Scientist: What is the target, and where does the binder sit?

Colleague: The target is a C-type lysozyme inhibitor domain-containing protein from Enterobacteriaceae. A helical, 72-residue minibinder is modelled against its strands, the neighbouring loops and a segment near its N-terminus. All structures and binding changes here are computed predictions rather than measurements.

Scientist: The target sequence is MRKITLLLAALSFSLLADTRIYQCDMTVSQVKNDQISRPTKADFGALVVDSGDQFYVVRGDDVLSSPYLAKRNGKLVGVGEDELIYNKSHDVYGVHSKNQSFFFDGCKEVG

The starting binder is MTEEFKELIEKFKKLMKEGKLAVGLFIILNKLIAAEVIESNEELTEEEKKELEKEFEENFEENYEKMLKEIQ

In silico complex, binder last:
């Protein structure tokens, strides 16, 4: 009699309870020969969606998705399938390639 | 669906209505909804989870257009 109701009642909606959306400033540094240039602040920022164990960066039509992050040397870090390095420390998010590092800071919650 | 999840959906809709980053926001929202469905069905195999994720991606454009009509 209640088989369908039991299936529906088994659904959990507890995932993503701590998801937050931020508007952040973006700074860019060039990386050449293992040296990082002076950071340059972009004219526009980015939205960062932080689900706790992952974060996502929206820049125009481009979306960067972190892997699940793991604690490493006191920082949350991961290497994505796109081969970019993603990290989070306090209120700063980073996305790094071989020749550029993007930093997202000054974040203010939206919504 | 939890109250927190409903509130998150409404934040996404509001930001999408502003029109600046609608496609990117829906990409993220689509991923979050897929994750919620998968988490709610713990009995799924890893292959079934990947198939559900693929279905959300294949239906992306249709679902995106439906969302735009709803918020416009």
């Amino acid at each position: 009699m209640r088989k369908i109701t039991l299936l529906l009642a088994a659904l959990s909606f507890s995932l993503l309870a701590d998801t937050r959306i931020y508007q952040c400033d973006m700074t860019v540094s060039q990386v050449k020969n293992d040296q990082i240039s002076r950071p340059t602040k972009a004219d526009f920022g980015a939205l960062v969606v932080d689900s706790g164990d992952q974060f996502y960066v929206v820049r125009g039509d481009d979306v960067l998705s972190s892997p699940y992050l793991a604690k490493r040397n006191g920082k949350l870090v991961g290497v994505g399938e796109d081969e970019l390095i993603y990290n989070k420390s306090h209120d700063v998010y980073g996305v790094h390639s071989k020749n550029q590092s993007f930093f997202f800071d000054g974040c203010k919650e939206v919504g | 669906m939890t109250e927190e999840f409903k509130e998150l959906i409404e934040k996404f809709k509001k930001l999408m209505k502003e029109g600046k980053l609608a496609v990117g926001l829906f990409i993220i929202l689509n991923k979050l909804i897929a994750a919620e469905v998968i988490e709610s069905n713990e009995e799924l195999t890893e292959e079934e989870k990947k198939e559900l994720e693929k279905e959300f991606e294949e239906n992306f454009e249709e679902n995106y257009e439906k969302m735009l009509k709803e918020i416009q």

In the first trial, should L21N be considered a downgrade from that design?

Colleague: No, it is a large predicted upgrade. Leu21, in a binder loop, rests against target Leu47, Val58 and Gly60. Asn21 still meets the first two and hydrogen-bonds to the Gly60 backbone. Binder Gly24 gains a backbone hydrogen bond to that same glycine, while binder Leu15 reaches target Gly111 and binder Val23 meets target Asp61. An amide probably suits this spot because it can pair with exposed backbone. This becomes the current lead.

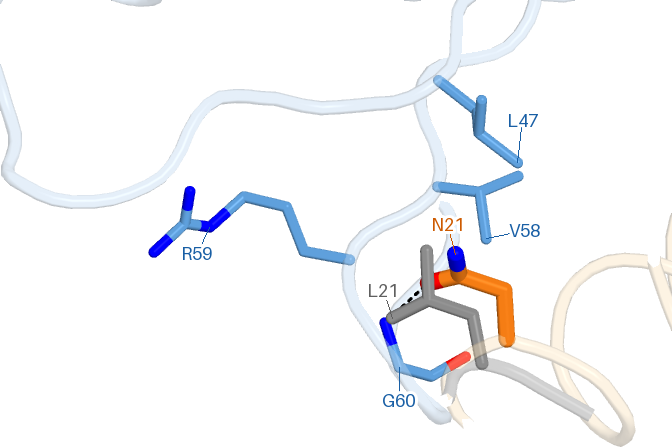
L21N beside target Leu47, Val58 and Gly60, with the old side chain gray, the new one orange and target residues blue. Throughout, dashed lines are the polar contacts of just the one model drawn; the text goes by what most predictions agree on, which may be fewer bonds.

Scientist: What does E36S do to target engagement?

Colleague: Much weaker engagement is predicted. Glu36, in binder helix 2, touches target Leu11 and Phe13 and hydrogen-bonds to the backbone of Phe13 and Ser14. Serine may be too short to do that here, but the variant cannot be placed reliably, so its contacts are unknown. The lead stands.

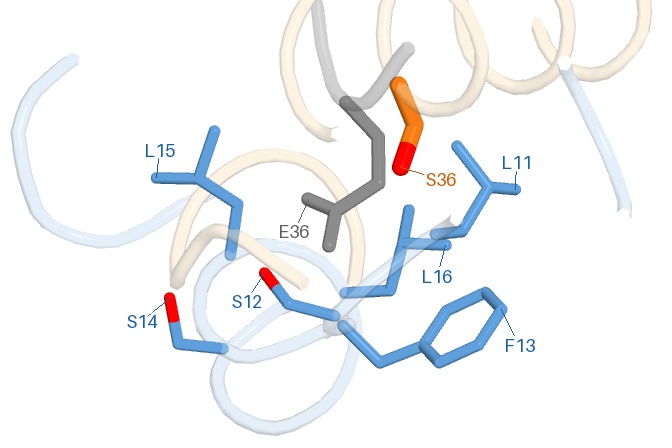
E36S laid onto the earlier design's pose, with target Leu11 through Leu16.

Scientist: Which way does L15F shift affinity?

Colleague: Sharply downward, in the prediction. Leu15, in binder helix 1, fits against target Ile21, Val110 and Gly111. Phenylalanine trades Gly111 for target Leu47, and binder Lys11 loses Gly111 too. The ring may be too bulky to let the target's C-terminus settle alongside. Leucine stays.

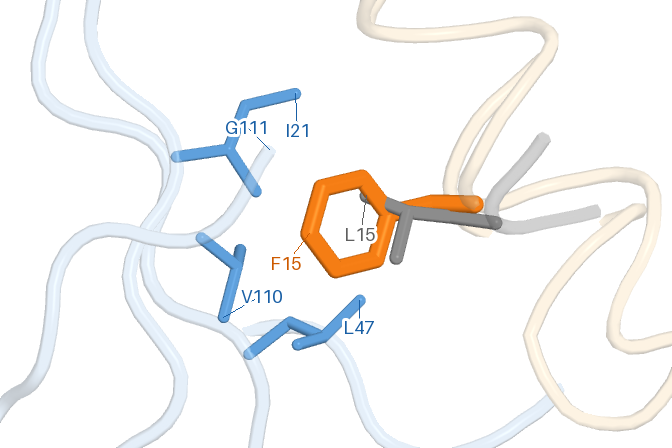
L15F with target Ile21, Leu47, Val110 and Gly111.

Scientist: With F5Q+V23R, would the binder hold on more firmly?

Colleague: Yes, a firmer hold is predicted. In binder helix 1, Phe5 lies against target Phe13 and Leu16, whereas Gln5 meets Ser14. In helix 2, Arg23 touches target Asp61, as valine does. Binder Glu36, Val37 and Glu39 lose contacts with target Ser14, Leu11 and Leu15, respectively. A positive charge near Asp61 may help, though no salt bridge appears and neither mutation can be credited alone. Both join the lead.

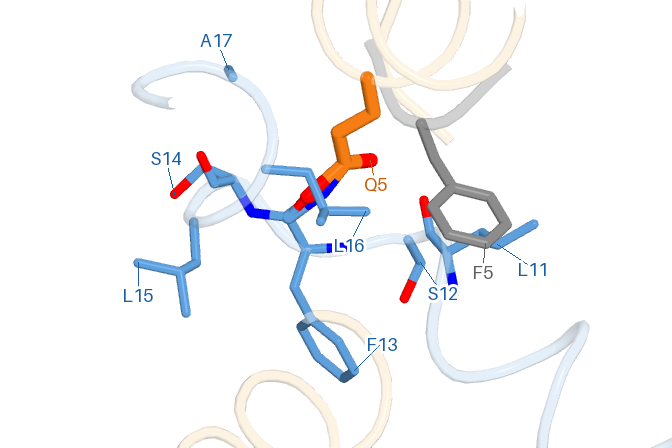
F5Q with target Leu11 through Ala17.

Scientist: Tighter or looser binding after E62Y?

Colleague: Neither, really, as modelled. This position in binder helix 3 makes no lasting target contact with either side chain, which probably explains the indifference. The lead is unchanged.

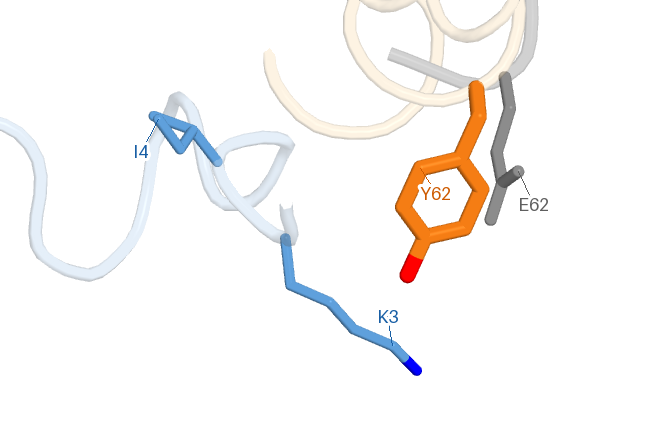
E62Y with target Lys3 and Ile4.

Scientist: Is K11Q+V37M a downgrade from the current lead?

Colleague: No, the prediction is essentially a lateral move. In binder helix 1, Gln11 keeps lysine's contact with target Gly111 but gives up its salt bridge to Glu109, suggesting that the charge pair is dispensable here. Position 37 in helix 2 has no consistent contact either way, and binder Gln5 leaves target Ser14. Neither mutation is kept.

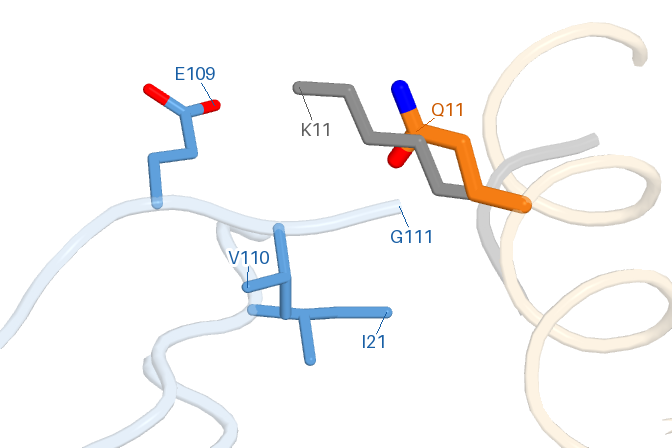
K11Q with target Ile21, Glu109, Val110 and Gly111.

Scientist: What consequence does E39K have for engagement?

Colleague: No real change is expected. Glu39, in binder helix 2, has no regular partner, while lysine reaches target Leu15. That added touch apparently counts for little, and the lead keeps glutamate.

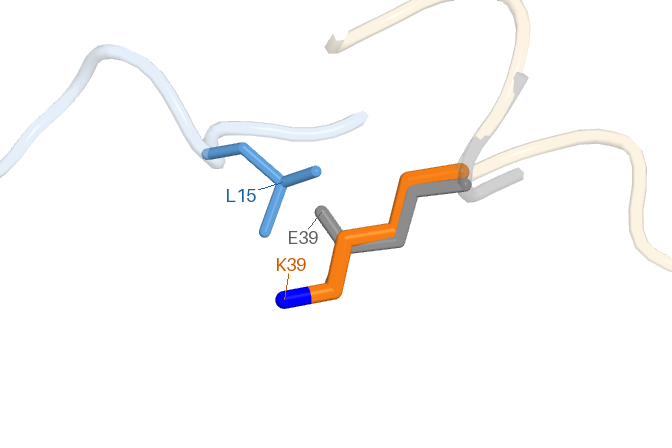
E39K with target Leu15.

Scientist: In which direction does G24T+S40W move affinity?

Colleague: Downward, with a large predicted drop. Both positions are in binder helix 2. Thr24 touches target Asp61, Asp62 and Val63 but lacks glycine's backbone bond to target Gly60. The binder shifts: its Asn21 loses target Gly60 and Leu47, its Gln5 loses Ser14, and its Phe12 gains Val49. Position 40 has no stable contact either way, so crowding at 24 is the likelier cause, though this trial cannot separate them. Both are dropped.

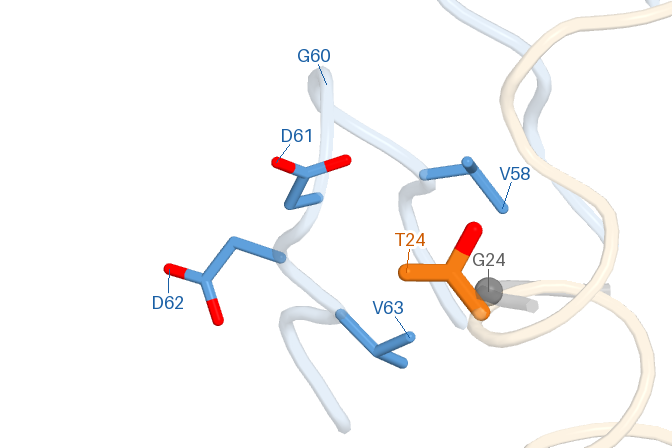
G24T with target Val58 and Gly60 through Val63.

Scientist: Would Q5S give a firmer hold?

Colleague: No, the predicted hold is about the same. This helix 1 position swaps target Ser14 for Leu16, and binder Glu36 regains its hydrogen bond to the Ser14 backbone. Either polar side chain seems acceptable, and Gln5 stays.

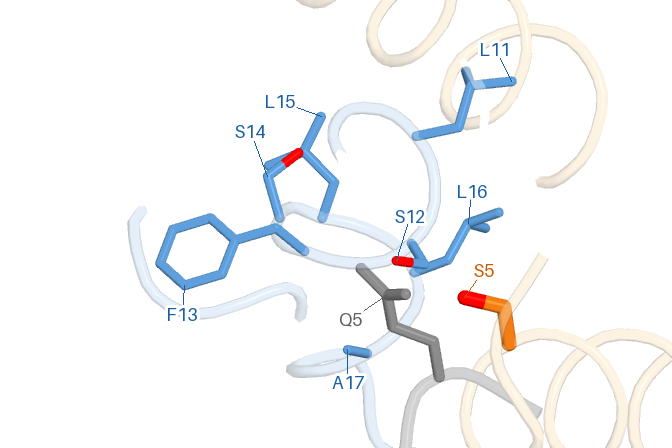
Q5S with target Leu11 through Ala17.

Scientist: Tighter or looser with M1I+L25Y?

Colleague: Far looser, by prediction. Binder Met1, at the chain's start, only grazes target Leu11 and Ser12, while Leu25 in helix 2 sits against target Leu47. The variant has no trustworthy placement. A larger, hydroxyl-bearing ring may fit that hydrophobic spot poorly, but the mutations are not tested separately. Neither is carried forward.

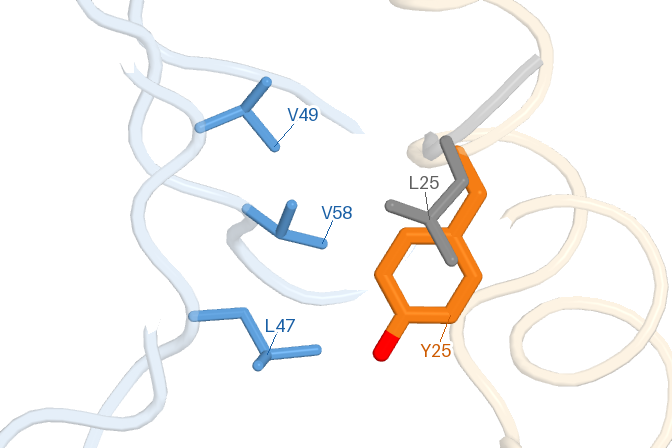
L25Y with target Leu47, Val49 and Val58.

Scientist: Should I28V count as a downgrade?

Colleague: No, it is a predicted upgrade. Ile28, in binder helix 2, lies on target Val49, Tyr56, Val58 and Val63. Valine keeps all but Val58. The pose adjusts, bringing binder Phe12 onto target Val49 and taking binder Gln5 off target Ser14. Removing one carbon may let the helices seat better on the hydrophobic strands. I28V enters the current lead.

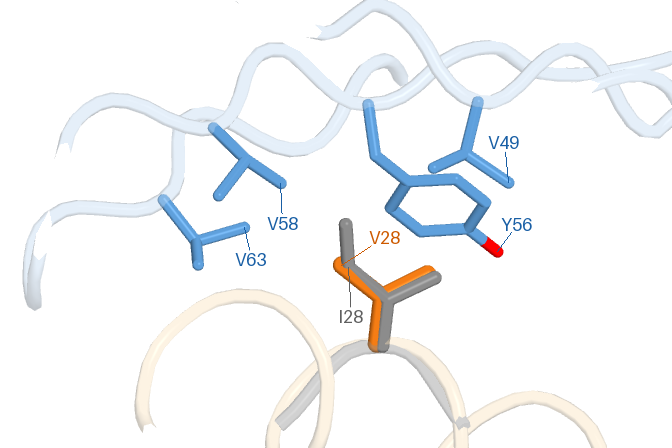
I28V with target Val49, Tyr56, Val58 and Val63, the old binder laid onto the new pose.

Scientist: How does E42M affect engagement?

Colleague: Predicted engagement is about the same. Neither glutamate nor methionine in this binder loop holds a target contact, so there is probably little to gain. The lead stays.

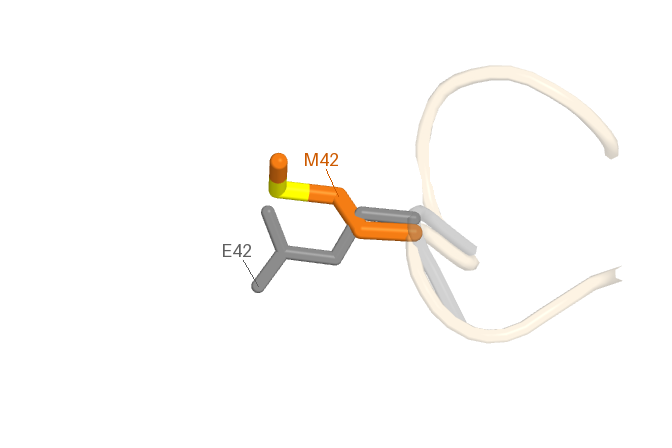
E42M, the old binder laid onto the new pose, with no target residue close enough to draw.

Scientist: Which way does E36S shift affinity in the current lead?

Colleague: Neither way; predicted affinity is essentially unchanged. Binder Glu36 now hydrogen-bonds to target Ser14 and the Leu15 backbone, and touches Leu16. Serine keeps Leu16, meets target Leu11 and hydrogen-bonds to the Ser12 backbone. Binder Thr2, Val37 and Glu39 gain contacts nearby, while binder Leu8 loses target Ile21 and binder Leu32 loses Leu16. The new contacts may compensate, so a mutation that is costly in the earlier lead is tolerated in this one. It is not adopted.

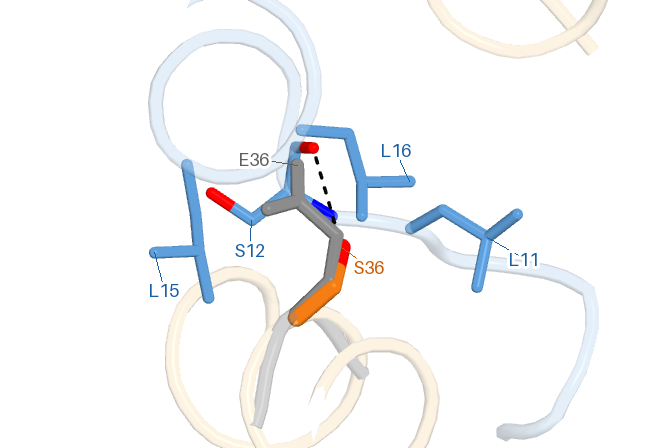
E36S with target Leu11, Ser12, Leu15 and Leu16, the old binder laid onto the new pose.

Scientist: Would the binder grip more firmly with F12Y?

Colleague: No, far less firmly, as computed. Phe12, in binder helix 1, contacts target Ile21 and Val49; tyrosine keeps only Ile21. The pose moves, separating binder Gln5 from target Leu16 and binder Leu15 from target Gly111. The added hydroxyl is probably hard to accommodate among nonpolar side chains. Phenylalanine remains.

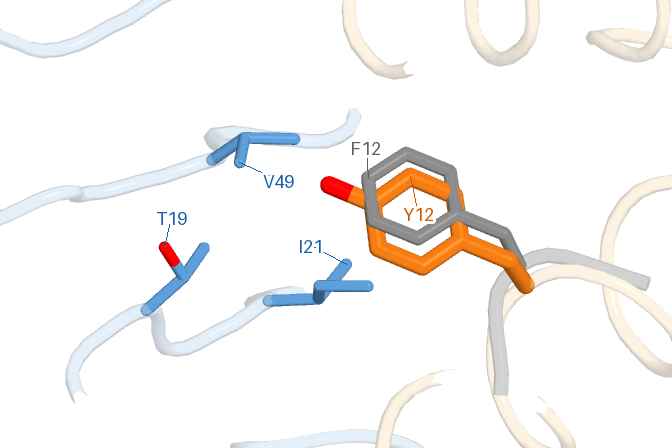
F12Y with target Thr19, Ile21 and Val49, the old binder laid onto the new pose.

Scientist: Is binding tighter or looser after G24K?

Colleague: Looser, the prediction says. Binder Lys24 touches target Val58, Asp62 and Val63 and hydrogen-bonds to the backbone of Arg59 and Gly60, but glycine's backbone-to-backbone bond disappears. As the binder moves, its Asn21 loses target Leu47 and Gly60, and its Leu15 loses Gly111. As with threonine, a side chain here seems to obstruct the close approach to the target loop. Glycine stays.

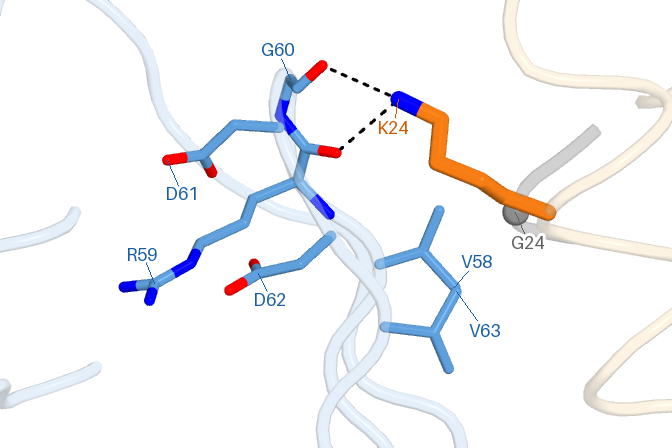
G24K with target Val58 through Val63.

Scientist: Is N21M+K31I a downgrade from the lead?

Colleague: Yes, a large predicted downgrade. Binder Met21 retains target Leu47 and Val58 but cannot supply asparagine's hydrogen bond to Gly60. In helix 2, Lys31 brushes target Tyr56 and Ser65, and isoleucine brushes only Tyr56. The pose changes, costing binder Lys11 its salt bridge and binder Leu15 its contact with target Gly111. The missing amide is a plausible cause, given how leucine fares at 21, but K31I may contribute. Neither is kept.

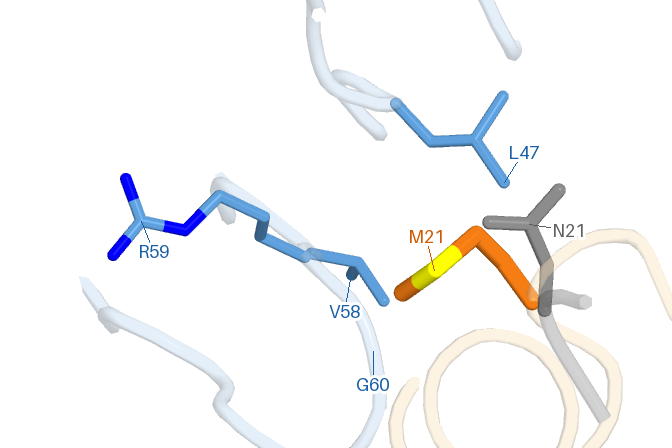
N21M with target Leu47, Val58 and Gly60, the old binder laid onto the new pose.

Scientist: What does L32P mean for engagement?

Colleague: Much weaker engagement is expected. Leu32, in binder helix 2, spans target Leu16 and Tyr56, whereas proline meets only target Leu15. In the altered pose, binder Ile9 gains target Leu11, but binder Val28 loses target Val49 and binder Glu36 loses its bond to the target backbone. Proline lacks the backbone NH a helix needs and probably distorts this one. The lead keeps leucine.

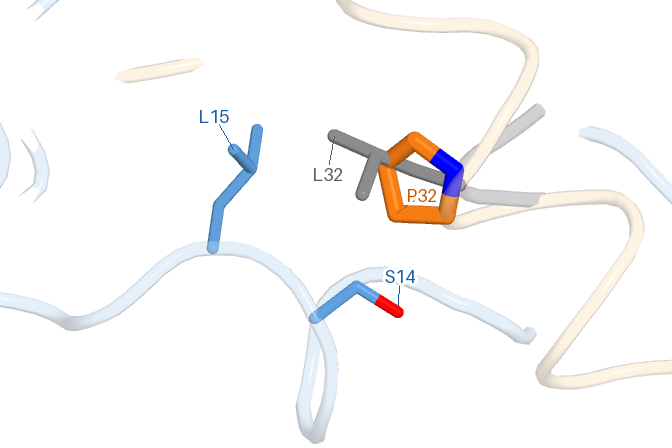
L32P with target Ser14 and Leu15, the old binder laid onto the new pose.

Scientist: Where does E36N send affinity?

Colleague: In neither direction, as modelled. Binder Asn36 only skims target Ser12, Phe13 and Leu15, without glutamate's hydrogen bonds. The pose shifts and binder Leu8 leaves target Ile21. The contacts do not explain why these losses cost so little. Glu36 stays.

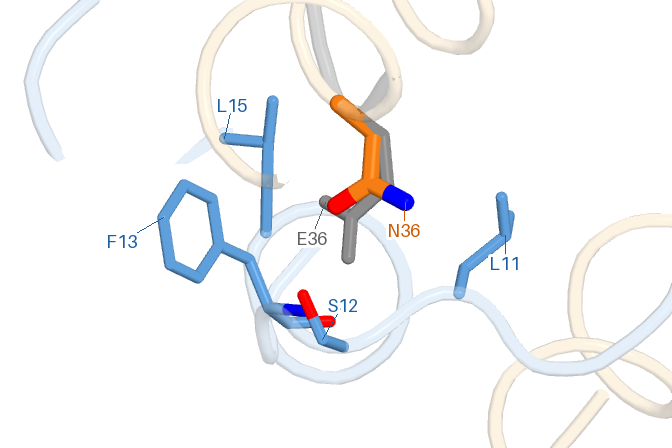
E36N with target Leu11, Ser12, Phe13 and Leu15, the old binder laid onto the new pose.

Scientist: Would N21S+L32R hold the target more firmly?

Colleague: No, a less firm hold is predicted. Binder Ser21 keeps the hydrogen bond to target Gly60 but loses Leu47 and Val58. Binder Arg32 leaves target Leu16, touches Ser51 and Tyr56, forms a salt bridge with Asp53 and hydrogen-bonds to Gln54 and Tyr56. The binder repositions, its Glu36 and Glu39 gaining contacts and its Gln5 losing one. The new polar bonds may not repay the lost hydrophobic packing, though either mutation could be responsible. Both are left out.

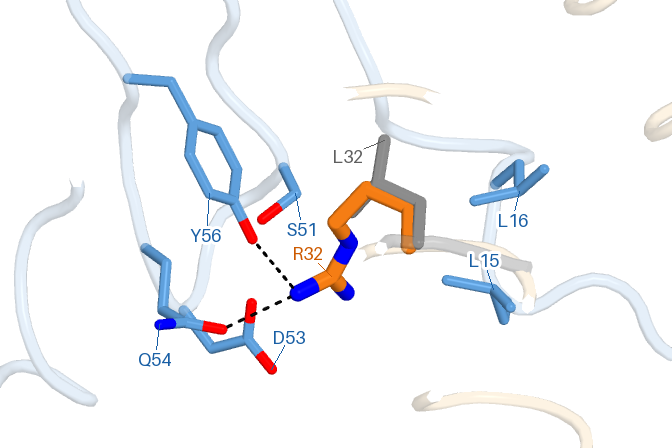
L32R with target Leu16, Ser51, Asp53, Gln54 and Tyr56, the old binder laid onto the new pose.

Scientist: Which design is best overall?

Colleague: The one carrying F5Q+L21N+V23R+I28V, predicted to bind far better than the start. Its sequence is MTEEQKELIEKFKKLMKEGKNARGLFIVLNKLIAAEVIESNEELTEEEKKELEKEFEENFEENYEKMLKEIQ

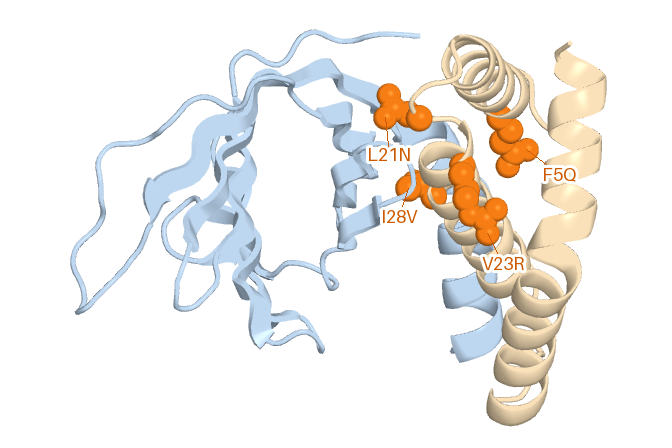
The final complex, with the target pale blue, the binder pale orange and side chains that differ from the start as orange spheres.

Scientist: So what does this target want from a binder?

Colleague: The predictions favor closely fitted hydrophobic side chains over the target's strands: binder Phe12 and Leu15 on target Ile21, and the compact Val28 on target Val49, Tyr56 and Val63. Binder Leu25 and Leu32 extend that surface, though their evidence comes from paired mutations and a proline. At target Gly60, they favor backbone hydrogen bonding, from an asparagine at binder position 21 that also packs and a glycine at 24 that leaves room. Binder Gln5 and Arg23 are supported as a pair.

Changes at binder positions 11, 37, 39, 42 and 62 make little predicted difference, and position 36 depends on the surrounding design. The predictions argue against extra bulk or hydroxyl groups in the hydrophobic patch, a side chain at 24, loss of the amide at 21, and proline within helix 2.